# A nanobody against ADP-ribosylation factor 3

The surface that this nanobody covered on ADP-ribosylation factor 3, a small GTPase of membrane traffic, was mostly helical, with a few loop residues. It mixed acidic, basic and nonpolar side chains.

Target sequence: MGNSISKVLGKLFGSKEMKILMLGLDKAGKTTILYKLKLNKIKTSTPTVGFNVETVTYKNVKFNMWDVGGQQRLRPLWRHYFPATTALIFVIDSSARNRMEEAKEELYSIIGEKEMENVVLLVWANKQDLKDAMKPQEVSDFLELEKNLKNQPWCVIGSNALSGQGLVEGLSWISNNTNVPKK

Starting nanobody: QVQLQESGGGLVQAGGSLRLSCAASGRTFSLKAMGWFRQAPGKEREFVAAVSLRFDVTYNADSVKGRFTISRDNAKNTVSLQMNSLKPEDTAVYYCAASEWLNRRIDDYDYWGQGTQVTVSS

Modelled complex:
């Protein structure tokens, strides 16, 4: 399972140089996703003041991951990672309704940055195995994505990081919707 | 150049309401956000609320959530801050600010008004 997902990364992205941010509130399931993709073995941590960046490089694909929210004074440090980003993955705990407003505020702050205006957005509505999980459409409606993201591709896909549900679908969607260099 | 002009400040009793307004003029087509910051005596200027001019979303500082509502009038490049349930700790000079980027960080706001005093008496 994990090895075949890693091979899928190679097939989906090929020689494309992909720089992907995988962000979300703490406890949304980002680390579990890395473990399920078998990328934890090549993960490195870069300590910075106030937050840690987890970096994974697999062939031509680079993931940078950190928790959003918390101290507002740390957000300028995030800008070091925005240049040349091709896709944003925003991971949401679909069962944590009490944190959805916080997640929405962080999402729009990030995609409102100048260097993020051309990225594609994948939202993983994670933890679909939990009884109270919001369905992908409910997450999309709460975030108001259709009304606000008219000029960049976006998708909300339900996921379960423990089982791997939705992970290949999400990565396939990114591959199919990222800008291709000159034709 | 963008010029920002605030109005609506004043003295109000605790529990009362006040509405601030800010009009942007000049080269406004590049603006992506407008908002409000405030500075109480002896304190640093802090974020209060902002609205995206690009997205249909608003942001509020935790200390004012549920009490303050920011809104915009697209036709006039005007934003308003409706302040309800005012407390003495809301006393400050309120500054309108505008940015070519959507964010809540003071360092990223490019244009500032002169400020308007809000005083909440106990």
């Amino acid at each position: 399972m994990g090895n075949s997902i890693s091979k899928v990364l190679g097939k989906l992205f090929g020689s494309k140089e992909m720089k992907i941010l995988m962000l979300g509130l703490d406890k949304a399931g980002k680390t579990t996703i890395l473990y399920k993709l078998k990328l934890n073995k090549i993960k490195t941590s870069t300590p910075t003041v106030g937050f840690n960046v987890e970096t994974v490089t697999y062939k031509n694909v680079k993931f940078n991951m950190w928790d959003v929210g918390g101290q507002q004074r740390l957000r300028p440090l995030w800008r070091h990672y925005f240049p040349a980003t091709t896709a944003l993955i925003f991971v949401i705990d679909s069962s944590a309704r009490n944190r959805m407003e916080e997640a929405k505020e962080e999402l729009y702050s990030i995609i409102g940055e100048k260097e993020m205006e051309n990225v594609v957005l994948l939202v993983w509505a994670n933890k679909q195995d939990l009884k109270d999980a919001m369905k992908p459409q409910e997450v999309s409606d709460f975030l108001e994505l259709e009304k606000n993201l008219k000029n960049q591709p976006w998708c909300v896909i339900g996921s379960n990081a423990l089982s791997g549900q939705g992970l290949v679908e999400g990565l396939s969607w990114i591959s199919n919707n990222t800008n291709v260099p000159k034709k | 150049q963008v010029q920002l002009q605030e109005s609506g400040g004043g003295l109000v009793q605790a529990g009362g309401s006040l509405r601030l307004s800010c009009a942007a003029s000049g080269r406004t087509f590049s603006l992506k956000a407008m908002g409000w910051f405030r500075q109480a005596p002896g304190k640093e200027r802090e974020f209060v609320a902002a609205v995206s001019l690009r997205f249909d979303v608003t942001y509020n500082a935790d200390s004012v959530k549920g009490r303050f509502t920011i809104s915009r009038d697209n036709a006039k490049n005007t934003v308003s801050l409706q302040m309800n349930s005012l407390k003495p700790e809301d006393t400050a000079v309120y500054y309108c600010a505008a940015s070519e980027w959507l964010n809540r960080r003071i360092d990223d706001y490019d244009y500032w008004g002169q400020g308007t005093q809000v005083t909440v008496s106990s």

Every structure and effect described here came from computational prediction of the interface, not from measurement. Residues are numbered sequentially along each chain, without an antibody numbering scheme, and all swaps were in the binder.

## Round 1: R54F+D56N+R104I

R54F+D56N+R104I was expected to reduce affinity relative to the starting nanobody. The swaps removed two charges from CDR2 and one from CDR3. Neither design could be placed reliably on the target, so contacts offered no explanation, and the starting sequence was kept.

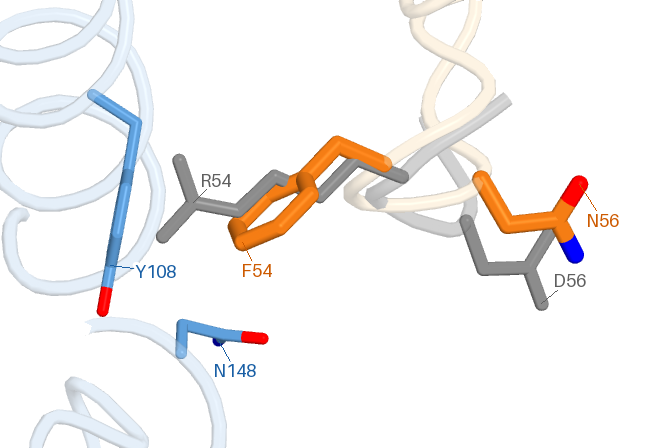
R54F and D56N near target Y108 and N148, with the old binder laid onto the new pose, old side chains in gray, new ones in orange and target residues in blue. In every panel, a dashed line is a polar contact in that particular model; the text follows the consensus of the predictions, so the two can differ.

## Round 2: R54H+Y59L

With R54H+Y59L in CDR2, computed binding went up, and this became the best design so far. A defined pose emerged in which binder L59 rested against target E105, while H54 found no lasting partner. The smaller leucine may have fitted that helix better than tyrosine, though neither swap was tested alone.

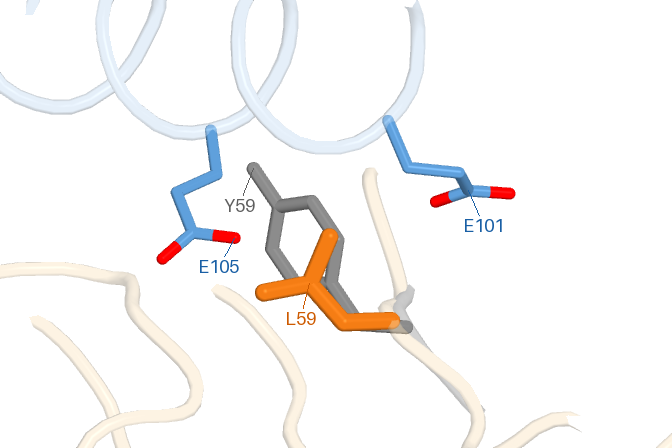
Y59L beside target E101 and E105, with the old binder laid onto the new pose.

## Round 3: K32Y+W101R

K32Y+W101R sent computed binding sharply down and was discarded. In CDR1, K32 had hydrogen-bonded to the backbone of target G112, and in CDR3, W101 had lain against target R75, R79 and S109. The variant had no dependable pose, perhaps because this version of CDR3 relied on the broad tryptophan ring.

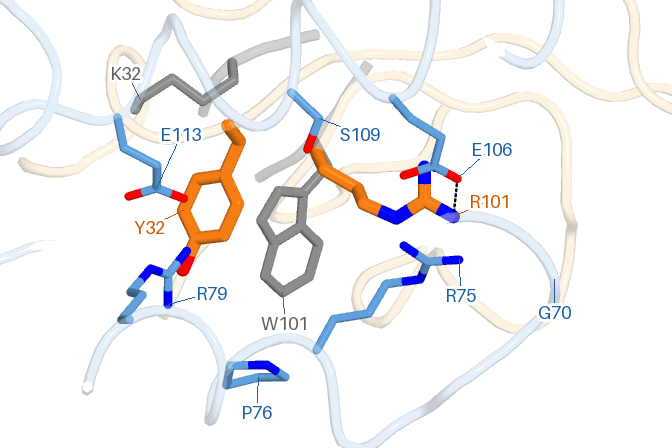
W101R and K32Y, with target residues including R75, R79, S109 and E113.

## Round 4: K32Y+L59Y+W101R

K32Y+L59Y+W101R was expected to reduce affinity greatly. It repeated the previous pair and also replaced the leucine that had touched target E105. Restoring the original tyrosine did not rescue the pose, and the round 2 design stayed in place.

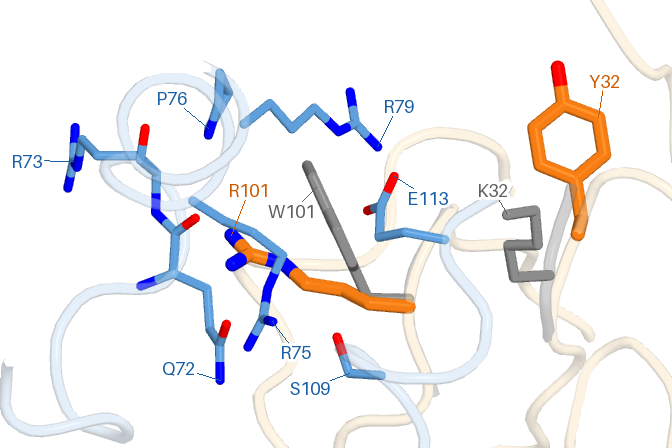
W101R and K32Y laid onto the earlier pose, near target R75, P76, R79 and E113.

## Round 5: L102A+I106G

After L102A+I106G, computed binding went down, and the variant was set aside. Both swaps trimmed CDR3 side chains that had done little at the interface: L102 only grazed target E105 and S109, and I106 had no consistent contact. Those sparse contacts did not explain why the pose became uncertain.

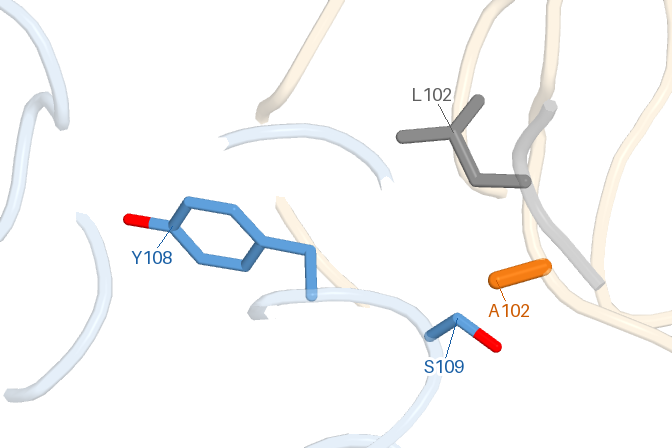
L102A laid onto the earlier pose, beside target Y108 and S109.

## Round 6: K32Y+H54R+W101Y

K32Y+H54R+W101Y was expected to enhance affinity, and all three swaps were carried forward. The pose shifted. Where K32 had bonded to the backbone of target G112, Y32 leaned on target K114 and hydrogen-bonded to E117. The restored R54 reached the backbone of target I111 with a hydrogen bond and touched E117, while Y101 kept an aromatic ring against target R75 and also met E113.

Elsewhere, binder L102 gained a backbone hydrogen bond to target S109, and binder R104 and R105 settled against target E105 and R73, respectively. The benefit may thus have been spread across the CDRs.

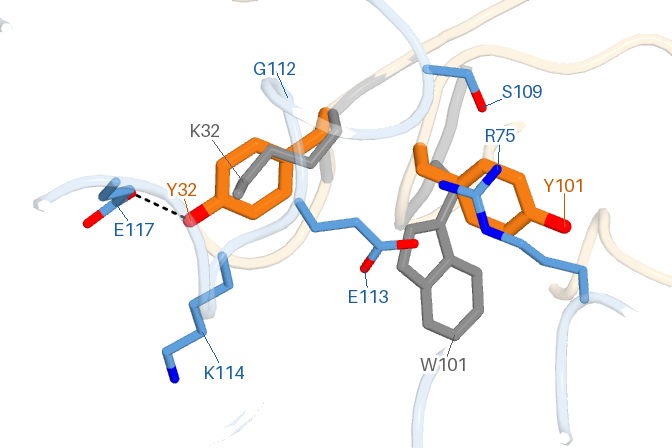
W101Y and K32Y near target R75, E113, K114 and E117, with the old binder laid onto the new pose.

## Round 7: L59Y+I106G

L59Y+I106G brought computed binding far down from the round 6 design, which was retained. No reliable pose remained. Tyrosine may have fitted poorly where L59 had met target E105, and glycine may have loosened CDR3, although I106 had held no steady contact of its own.

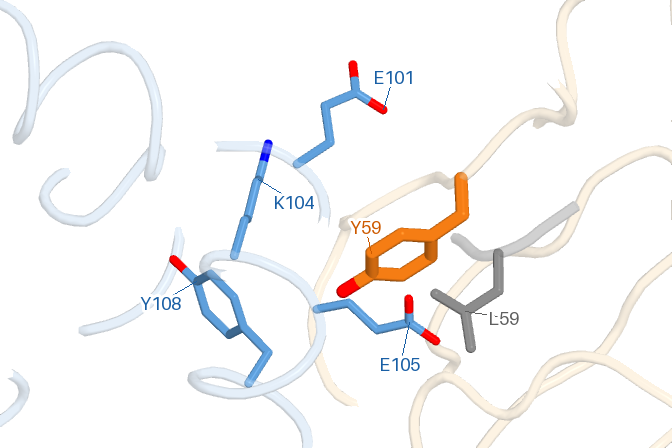
L59Y among target E101, K104, E105 and Y108.

## Round 8: Y101R+L102A+I106G

With Y101R+L102A+I106G, computed binding rose steeply, giving a new best design so far. Y101 had rested on target R75 and E113, whereas R101 formed salt bridges with target E113 and E115, despite lying against the like-charged R79. Binder A102 nestled against target S109, G112 and E113, its backbone hydrogen bond moving from S109 to E113. The backbone of binder G106 bonded to target Q72.

Other charges changed partners. Binder D108 replaced E100 in pairing with target R79, and binder R105 took over target E105 from binder R104, which ended up near R79.

Each of these swaps had appeared in a losing variant. One reading is that the smaller residues let CDR3 settle where arginine could reach the glutamates, though the rest of the binder had also changed since rounds 3 to 5.

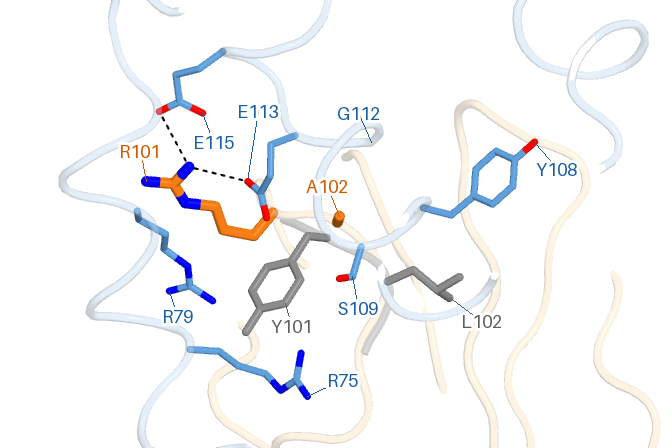
Y101R and L102A, with target residues including R79, S109, G112, E113 and E115.

## Round 9: N103P+R105Y

N103P+R105Y was expected to reduce affinity substantially and was not kept. Binder Y105 still touched target Q72, but offered E105 a hydrogen bond in place of arginine's salt bridge. Position 103 skimmed target S109 both before and after, and binder G106 lost its bond to Q72. The missing charge, proline's constraint on the CDR3 backbone, or both could have been responsible.

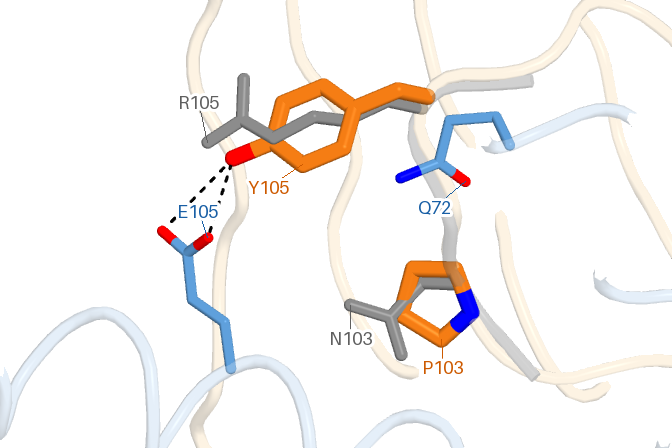
R105Y and N103P, with target Q72 and E105.

## Round 10: Y32P+R54M+F55L

After Y32P+R54M+F55L, computed binding fell a long way, so the round 8 design stood. Binder Y32 had hydrogen-bonded to target E117, and R54 to target Q152 and the I111 backbone, bonds that proline and methionine side chains cannot donate. In CDR2, F55 had covered a largely nonpolar patch of target Y108, I111, G112, N148 and L149. The variant could not be placed with confidence, and the effects could not be separated.

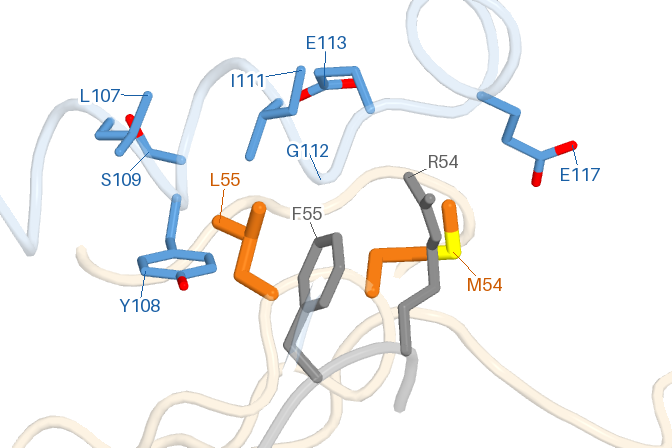
F55L and R54M laid onto the earlier pose, near target Y108, I111, G112 and E117.

## Round 11: R54W+D56K+N103F

R54W+D56K+N103F was expected to reduce affinity severely and was dropped. In CDR2, D56 had made a salt bridge with target K147 and a backbone hydrogen bond to N148, so lysine plausibly turned attraction into repulsion. Bulky rings also replaced the hydrogen-bonding R54 and the lightly engaged N103. No trustworthy pose was left to show which mattered most.

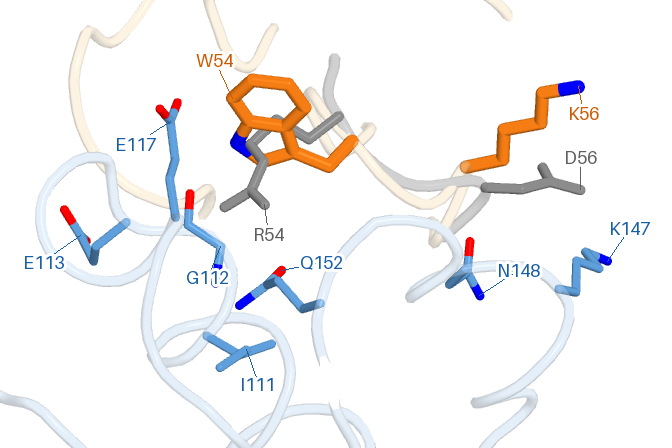
R54W and D56K laid onto the earlier pose, near target I111, E117, K147, N148 and Q152.

## Round 12: F55L+R105K

F55L+R105K lowered computed binding, leaving the best design so far unchanged. Leucine covered most of phenylalanine's patch but missed target N148. Binder V57 picked up that residue, while binder D56 lost its hold on both K147 and N148. In CDR3, K105 preserved the salt bridge with target E105 but no longer touched Q72. These conservative swaps suggested that size and reach mattered as well as chemical class.

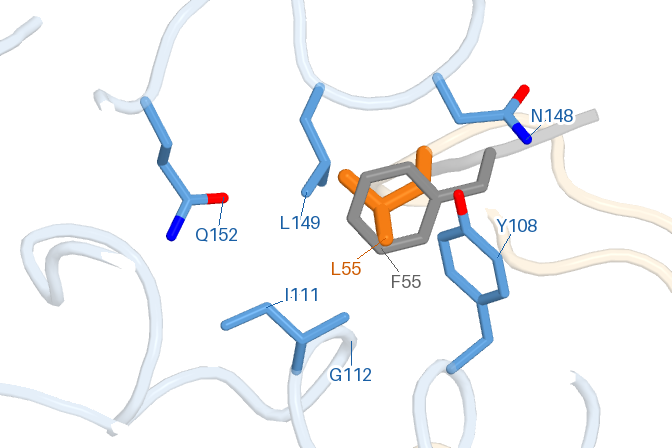
F55L among target Y108, I111, G112, N148, L149 and Q152.

## Round 13: Y32R+N103I

Y32R+N103I was expected to enhance affinity, and both swaps were adopted. Binder R32 kept tyrosine's contact with target K114, turned the hydrogen bond with E117 into a salt bridge, and bonded to the G112 backbone. Binder I103 only brushed target Y108 and S109. Binder R105 gained a backbone hydrogen bond to target Q72, while R54 gave up its bonds to target I111 and Q152. The new charge pair was a plausible contributor, but its effect was not isolated.

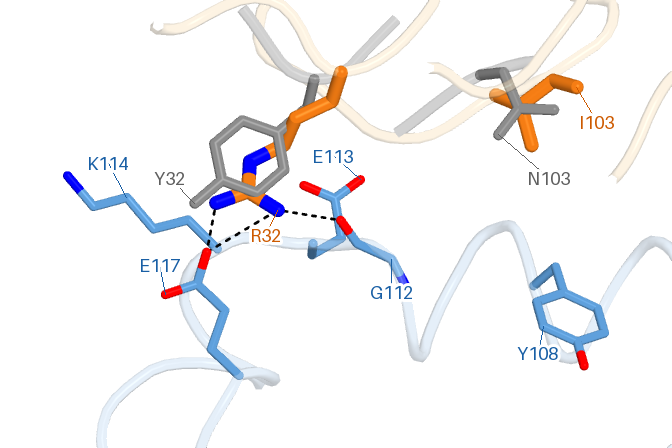
Y32R and N103I, with target Y108, G112, E113, K114 and E117.

## Round 14: R32Q+L59Y+R101E

With R32Q+L59Y+R101E, computed binding dropped far below that of the round 13 design, which was kept. Binder Q32 lost the salt bridge to target E117 and scarcely reached G112. Binder E101 put a negative charge beside target E113, where arginine had paired with E113 and E115. New hydrogen bonds, from binder Y59 to the backbone of target E105 and from the I103 backbone to target S109, apparently could not compensate.

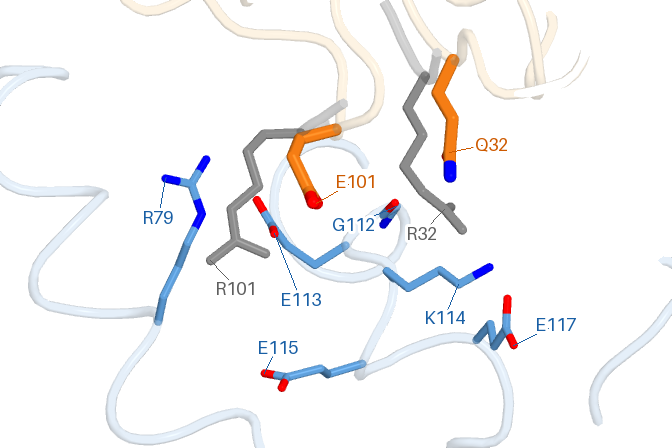
R101E and R32Q, with target residues including R79, E113, E115 and E117.

## Round 15: F55T+A102V+G106S

F55T+A102V+G106S was expected to reduce affinity by a wide margin and was rejected. The pose was unresolved, so only the old contacts gave clues. Threonine removed the ring that had covered the patch around target Y108, branched valine may have crowded target S109, G112 and E113, and serine may have disfavored the backbone shape that let G106 reach target Q72.

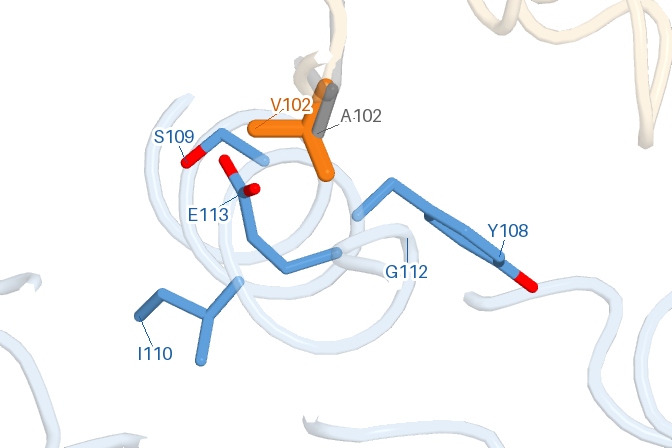
A102V laid onto the earlier pose, near target S109, G112 and E113.

## Round 16: L59Y+R101W

L59Y+R101W took computed binding steeply down and was not carried forward. Like arginine, W101 lay against target R79 and E113, but it could form no salt bridges. Binder Y59 again bonded to the backbone of target E105, and binder R105 lost its backbone bond to target Q72. Bulk seemed a poor substitute for charge at position 101 in this pose, although L59Y may have shared the cost.

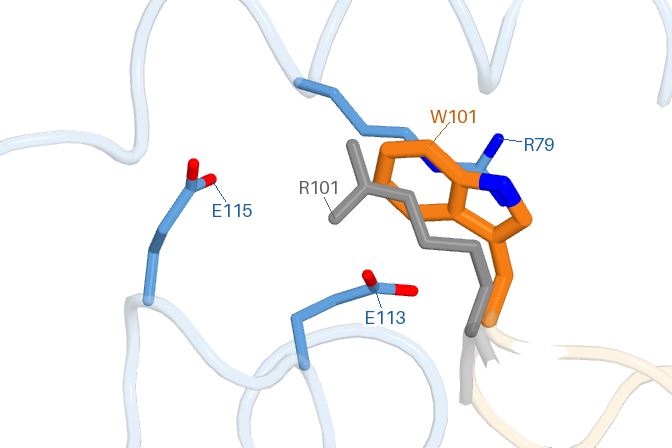
R101W beside target R79, E113 and E115.

## Round 17: R101D+A102K+R104E

R101D+A102K+R104E was expected to reduce affinity heavily, and the best design so far stood. No credible pose was found. Aspartate would probably have faced target E113 and E115, and lysine may have been too long for alanine's close fit. Any relief from removing binder R104's positive charge near target R79 was evidently not enough.

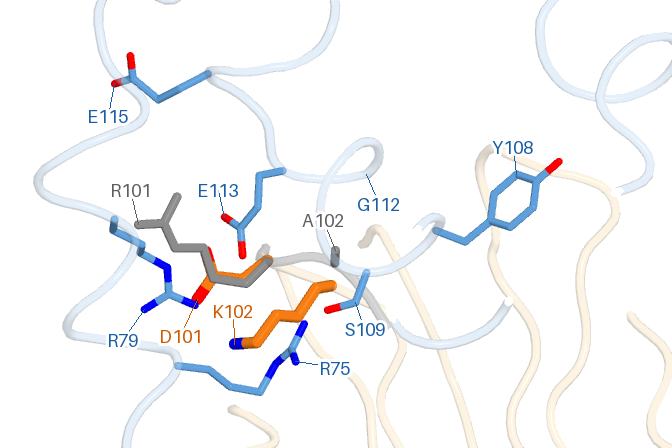
A102K and R101D laid onto the earlier pose, near target R79, S109, E113 and E115.

## The final design and what the target favored

The best design overall came from round 13, with computed binding far above the start and a confidently predicted interface. Its net changes were K32R+Y59L+W101R+L102A+N103I+I106G.

Final nanobody: QVQLQESGGGLVQAGGSLRLSCAASGRTFSLRAMGWFRQAPGKEREFVAAVSLRFDVTLNADSVKGRFTISRDNAKNTVSLQMNSLKPEDTAVYYCAASERAIRRGDDYDYWGQGTQVTVSS

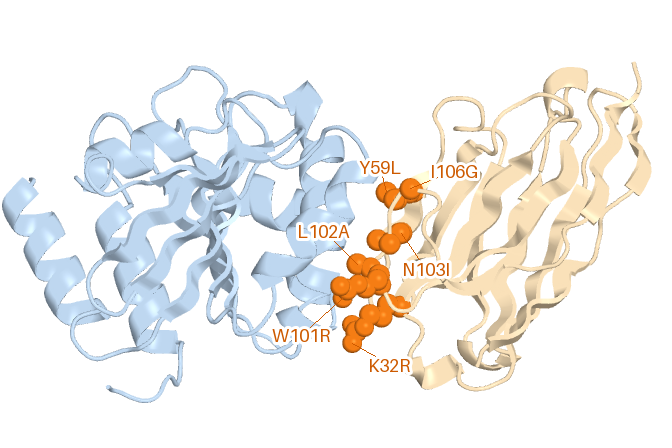
The whole final complex, with the target in pale blue, the binder in pale orange and side chains that differ from the start as orange spheres.

The predictions favored a binder that matched this surface's charges locally. Arginines at binder positions 32, 101 and 105 paired with target E117, the E113/E115 pair and E105, respectively, while aspartates at 56 and 108 answered target K147 and R79. In CDR2, the favored design put an aromatic F55 on the patch around target Y108, I111 and L149, supported by nonpolar V57 and L59, with R54 bonding to the backbone of target G112. In CDR3, small residues at 102 and 106 made backbone hydrogen bonds to the target, but they were favored only together with R101.

The changes to avoid, as judged from combined swaps, were removing or reversing the paired charges, shrinking F55, enlarging A102 or G106 once that loop had settled, and placing proline at 32 or 103. Every variant that returned tyrosine to position 59 also had lower predicted affinity, even when it added a hydrogen bond.